The target was a DUF1203 domain-containing protein from Pseudomonadota.

Target sequence, possibly a single domain: MDVINLLPEALRIRLISLRAFDASGEMIDADLAEGEALAPLIERFLANPDVAYLHAHYAKYGCYAARIERA

Starting nanobody, numbered sequentially along the chain: QVQLVESGGGLVQAGDSLRLSCAASGRTSSIAVIAWFRQAPGKEREFVAAIDLKKGILYYADSVRGRFTISKDNAKNTVNLRMNSLKSEDTAIYYCAAAESFKVYRIGDPDFYDYWGQGTQVTVSS

Folding the sequences together gives this model.
Amino acid sequence: MDVINLLPEALRIRLISLRAFDASGEMIDADLAEGEALAPLIERFLANPDVAYLHAHYAKYGCYAARIERA
Amino acid sequence: QVQLVESGGGLVQAGDSLRLSCAASGRTSSIAVIAWFRQAPGKEREFVAAIDLKKGILYYADSVRGRFTISKDNAKNTVNLRMNSLKSEDTAIYYCAAAESFKVYRIGDPDFYDYWGQGTQVTVSS
Repeated sequence: MDVINLLPEALRIRLISLRAFDASGEMIDADLAEGEALAPLIERFLANPDVAYLHAHYAKYGCYAARIERA
Repeated sequence: QVQLVESGGGLVQAGDSLRLSCAASGRTSSIAVIAWFRQAPGKEREFVAAIDLKKGILYYADSVRGRFTISKDNAKNTVNLRMNSLKSEDTAIYYCAAAESFKVYRIGDPDFYDYWGQGTQVTVSS
């Protein structure tokens, strides 16, 4: 079940789903964050050397999806 | 103050590659993030890619991931966008933007950025 879809719209537009993947494309971890909590979550996932990239998704219509990598 | 100047735009065929550069000058040590945005005719400016200059983290819009690469050239003090496998949908004016603070949840919001370049046109013909 996608718990994000059960939240009030104002809260849903602030939540970001973050998924962490290894180099083979296997998902290692996943979590939700909003606002100022997003940066530390990204950093924590990227601190795991098995993580090659992240996918971030906003919950609302018209949201943007992003790929996040170490430089 | 900070000045940004884009270069490298042009007319290319679908499938071709281009490399855009954003040259930053002035008080560049205060810049936390540099991003590329693009604006197609009749559309709003949309996020393309960004680099967190302090943490070395790269961000890509879903529409360009796997095809575009953002990087920093420290020797030239430029931020580059290498665009491969170009499609007609990539036709737009590409803008370099910079902000003195970094809030990752605002990275795709044009109103977040303090400085903007003049833009460089990329046209991809079929």

All structures and binding outcomes here were predicted by computation, and none was checked by experiment.

The first candidate, L58→R/Y59→F/K103→R, was predicted to bind far more weakly than the starting nanobody. In the starting CDR2, L58 had paired its backbone with target E69 and rested against R70 and A71, while Y59 lay on target I68. K103 in CDR3 had formed a salt bridge with target E36. The mutant could not be placed reliably, leaving the cause unresolved.

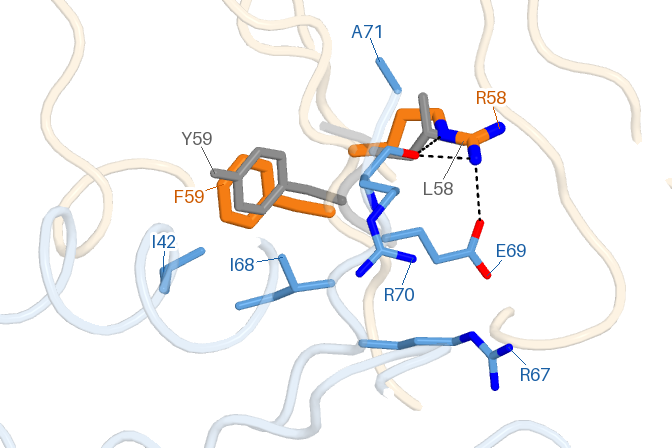
L58→R and Y59→F near target I68, E69, R70 and A71, with old side chains gray, new ones orange and target residues blue. Throughout, dashed lines are the polar contacts of just the one model drawn; the text goes by what most predictions agree on, which may be fewer bonds.

With L58→I/Y105→R, predicted affinity was lower than at the start. I58 kept the backbone pairing but no longer touched target R70. In CDR3, Y105 had lain against target G35 and E36 and hydrogen-bonded to the latter; arginine reached G35 and L38 instead. The K103 salt bridge also disappeared.

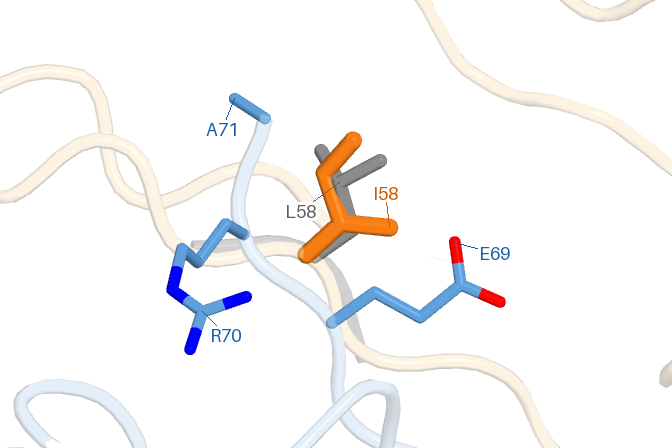
L58→I beside target E69, R70 and A71.

G56→D/G108→F/P110→T scored above the starting design and became the current lead. In CDR2, D56 preserved the glycine's backbone hydrogen bond to target A71, and CDR3 position 110 made no stable contact as either residue. F108, however, filled a previously unused site against target Y58, Y64 and A66. This aromatic packing plausibly outweighed the loss of the L58 contact with target R70 and of the K103 salt bridge, although it was not tested alone.

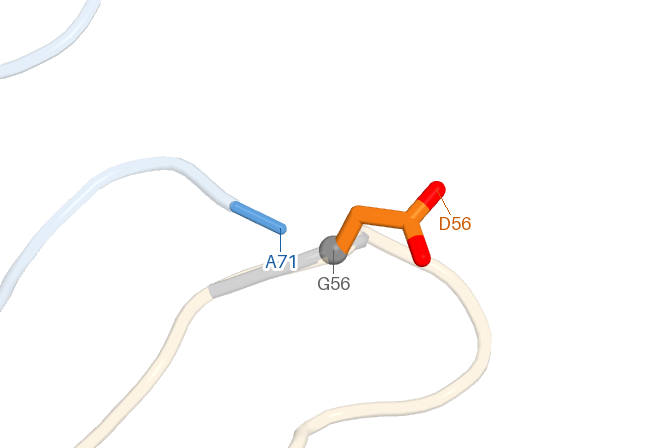
G56→D beside target A71.

Y59→H/Y105→W was much less likely to bind than the current lead, by the model. H59 still met target I68, and W105 still covered target G35 and E36, but without the hydrogen bond. Framework R65 also stopped packing against target H55. These modest changes did not readily explain so large a drop.

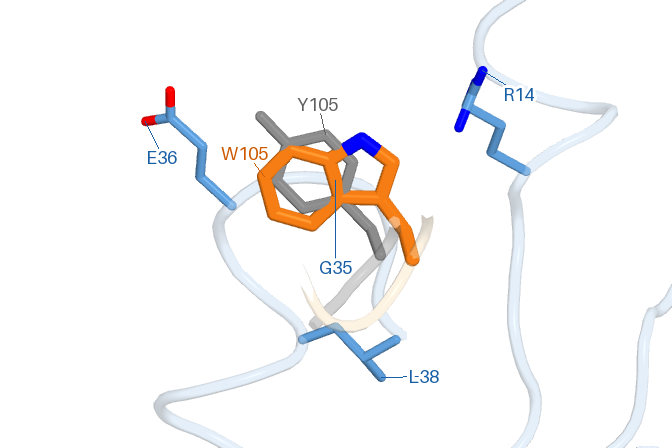
Y105→W near target R14, G35, E36 and L38.

Predicted affinity was also lower for Y59→M/F108→H. Methionine retained the contact with target I68. H108 stayed on target Y58 and hydrogen-bonded to the A65 backbone, but left Y64 and A66, and several surrounding contacts were rearranged. A smaller, more polar ring may have suited this largely hydrophobic site less well.

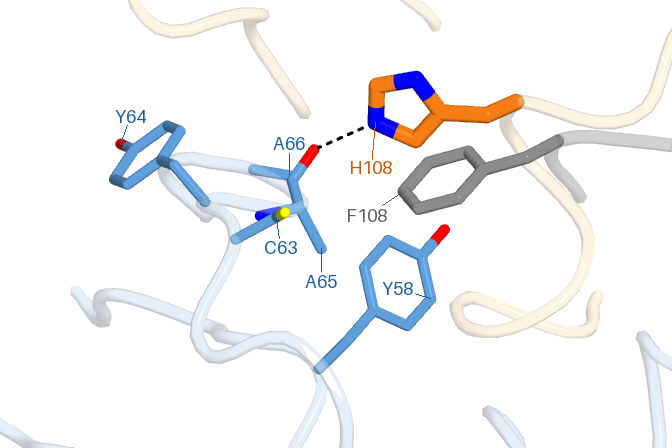
F108→H among target Y58, Y64, A65 and A66.

The candidate L58→A/Y105→F/F108→V scored far below the current lead. A58 maintained the leucine's contacts, and F105, lacking a hydroxyl, gave up the hydrogen bond to target E36. V108 made no lasting contact, probably being too short to reach the target tyrosines. New CDR2 contacts with target I42 and A71 did not compensate.

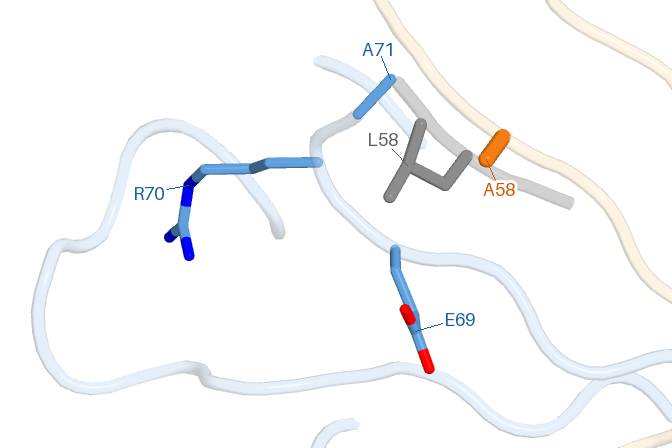
L58→A beside target E69, R70 and A71.

Y59→W/D109→Y was predicted to bind more weakly. The larger W59 spanned target I42 as well as I68, and Y109 in CDR3 packed and hydrogen-bonded at target R12, where the aspartate had had no stable partner. The nanobody shifted on the target, so these additions may have come at the expense of the original fit.

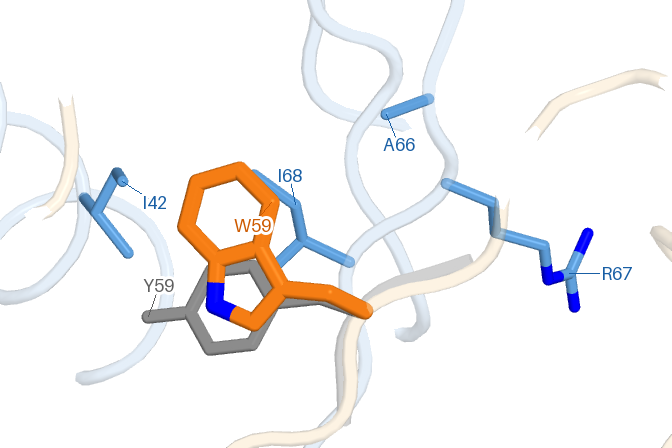
Y59→W near target I42, A66, R67 and I68.

For I57→V/Y105→H/D109→E, predicted affinity was lower. V57 in CDR2 kept the isoleucine's contact with target L46, H105 exchanged target E36 for a hydrogen bond to the G35 backbone, and E109 remained unengaged. The K103 salt bridge returned, but framework R65 left target H55 and sat near target R67, a potentially repulsive pairing of positive charges.

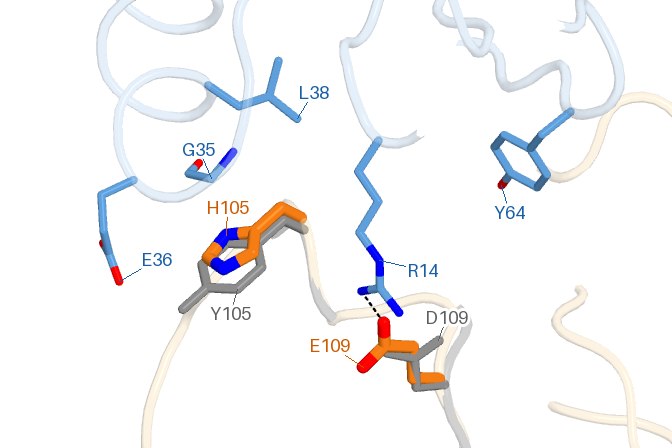
Y105→H and D109→E near target G35, E36, L38 and Y64.

By the model, I57→Q/L58→Q/F108→L was far less likely to bind. No dependable complex emerged. Polar glutamines replaced the residues that had lain on target L46 and A71, and the ring at binder position 108 was removed; any of these changes could have contributed.

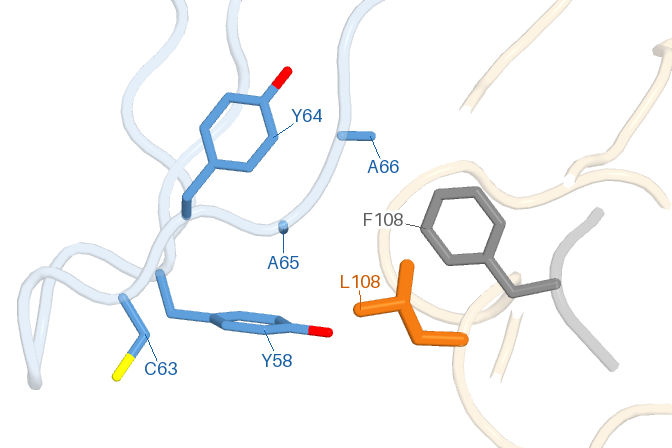
F108→L near target Y58, Y64, A65 and A66.

L58→K/F108→I likewise scored far below the current lead. Its binding geometry was too uncertain to assign contacts. Lysine brought a positive charge near target R70, and isoleucine may have been a poor substitute for a flat ring against target Y58 and Y64.

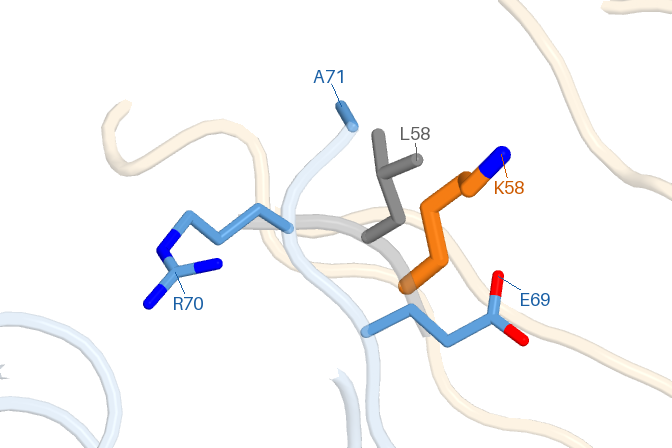
L58→K beside target E69, R70 and A71.

The single mutation V104→P was predicted to bind more tightly and was carried forward as the current lead. Like valine, this CDR3 proline sat against L38, A39 and I42 on the target helix, but its backbone also hydrogen-bonded to target Y58. Binder I57 and Y59 gained contact with target I42, and the K103 salt bridge re-formed. Proline restricts the backbone and may have held the loop in a favorable shape.

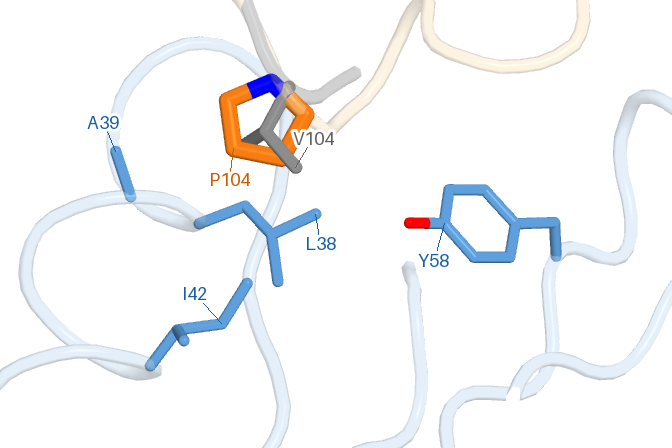
V104→P among target L38, A39, I42 and Y58.

Y105→A left predicted affinity about the same and was not retained. Alanine touched only target G35, and both the tyrosine's hydrogen bond and the K103 salt bridge to target E36 were lost. These polar interactions therefore appeared to contribute little overall.

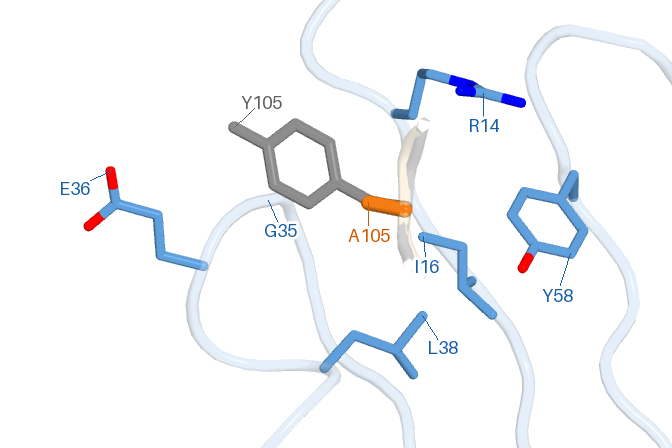
Y105→A near target G35, E36 and L38.

Predicted affinity was higher with I107→L/D109→E, which became the current lead. In CDR3, L107 lay against target Y58 as the isoleucine had. D109 had by then come to pack against and hydrogen-bond with target Y61, and glutamate kept only the hydrogen bond. The contacts did not explain the gain, and neither mutation could be credited separately.

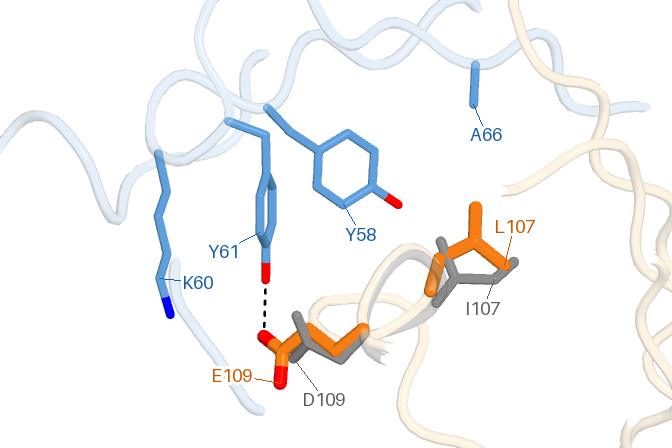
I107→L and D109→E near target Y58, K60, Y61 and A66.

Y105→F/E109→V scored below the current lead. F105 remained against target G35 and E36 without hydrogen bonding, and V109 lost touch with target Y61. Since alanine had been tolerated at binder position 105, removal of the glutamate's hydrogen bond seemed the likelier cause.

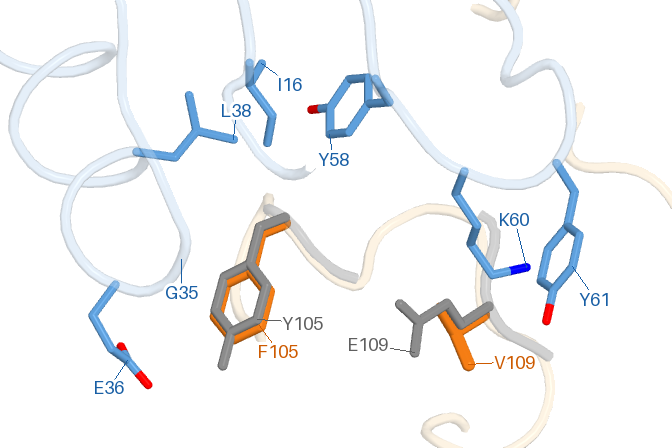
Y105→F and E109→V near target G35, E36, K60 and Y61.

The model rated P104→L/Y105→K much less likely to bind. L104 kept target L38 and A39 but lost I42 and the hydrogen bond to target Y58, while K105 found no stable partner. Binder Y59, K103 and L107 also lost contacts, consistent with the proline having organized its surroundings.

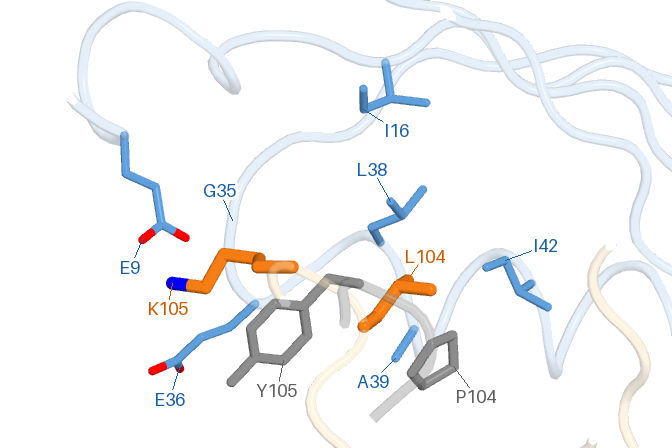
P104→L and Y105→K near target G35, E36, L38, A39 and I42.

L107→V/F108→H/E109→R was predicted to bind far more weakly. V107 and H108 touched only target Y64, and R109 did not replace the hydrogen bond to target Y61. The P104 backbone switched from target Y58 to Y64, and framework D62 lost its backbone pairing with target A65. CDR3 had apparently slipped from its site around target Y58.

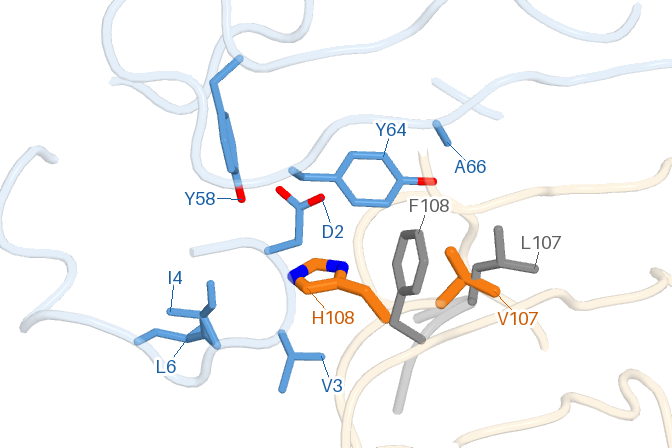
L107→V and F108→H near target Y58, Y64 and A66.

Applied to the current lead, Y105→A again scored about the same and was not adopted. Alanine kept only the contact with target G35, and this time the K103 salt bridge survived. The tyrosine's ring and hydroxyl again seemed dispensable.

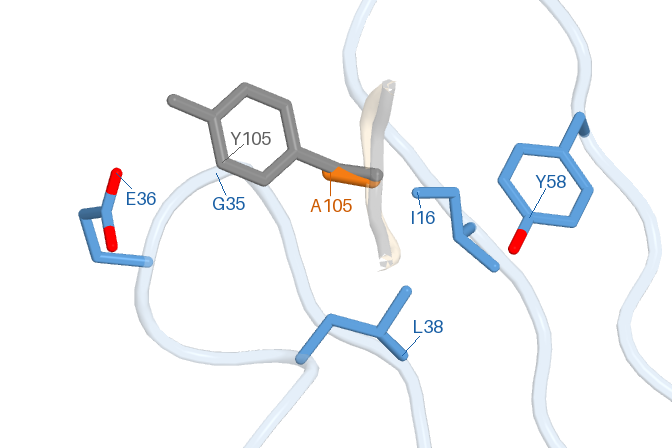
Y105→A near target I16, G35, E36 and L38.

Predicted affinity was far lower for I57→S/Y59→W/F108→L. The model found no convincing placement. Serine removed hydrophobic bulk from target I42 and L46, tryptophan may have crowded I42 and I68, and leucine replaced the ring at the target tyrosines, but their effects could not be separated.

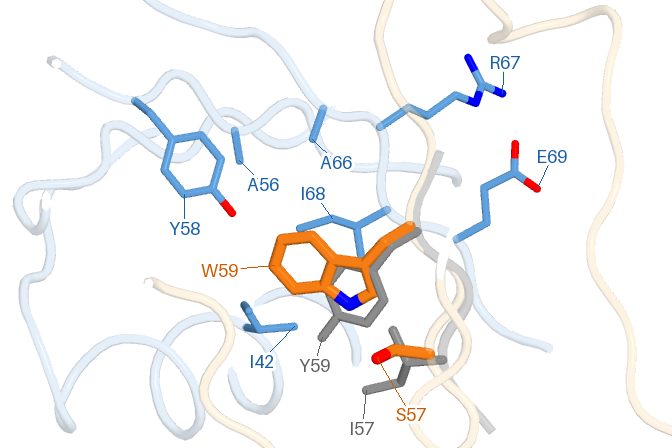
I57→S and Y59→W near target I42, Y58, A66 and I68.

L58→V scored level with the current lead, which was kept. Valine preserved the backbone pairing with target E69 and the contact with A71, and also packed against E69, while binder L107 lost touch with target Y58. A position that binds largely through its backbone could plausibly accept this smaller hydrophobic residue.

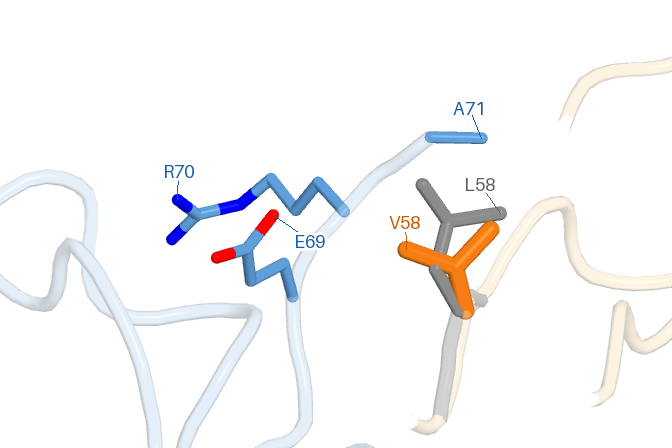
L58→V beside target E69, R70 and A71.

The best design carried G56→D/V104→P/I107→L/G108→F/D109→E/P110→T. It had a confidently modelled interface and was predicted to bind far more tightly than the starting nanobody.

Final sequence: QVQLVESGGGLVQAGDSLRLSCAASGRTSSIAVIAWFRQAPGKEREFVAAIDLKKDILYYADSVRGRFTISKDNAKNTVNLRMNSLKSEDTAIYYCAAAESFKPYRLFETDFYDYWGQGTQVTVSS

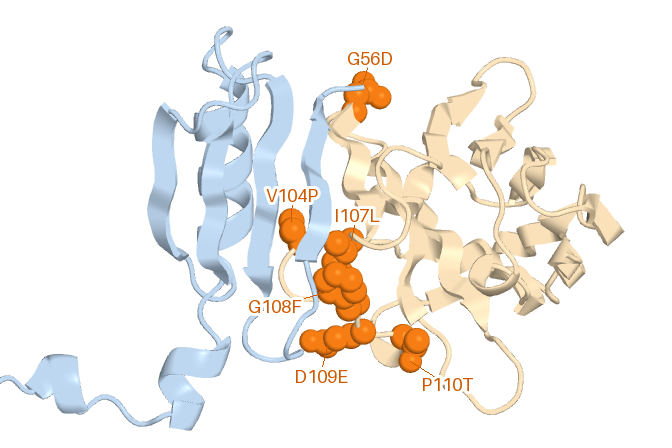
The final complex, with the target pale blue, the nanobody pale orange and side chains that differ from the start as orange spheres.

Overall, the predictions favored a binder that paired with the target's terminal strand, through backbone hydrogen bonds from D56, L58, Y60 and D62 to target A71, E69, R67 and A65, respectively. Beside this, hydrophobic I57 and aromatic Y59 together covered target I42, L46 and I68, while K55 formed a salt bridge with target E43 and R65 engaged target H55. In CDR3, the model favored proline at 104 against the helix, phenylalanine at 108 against target Y58, Y64 and A66, and leucine at 107 together with glutamate at 109, reaching target Y58 and Y61. Position 105 tolerated alanine, and position 58 valine.

The predictions disfavored candidates that replaced Y59 or F108, put polar residues at 57 or 58, or gave up P104 or E109. Those changes always came with other mutations, so their individual costs remained uncertain.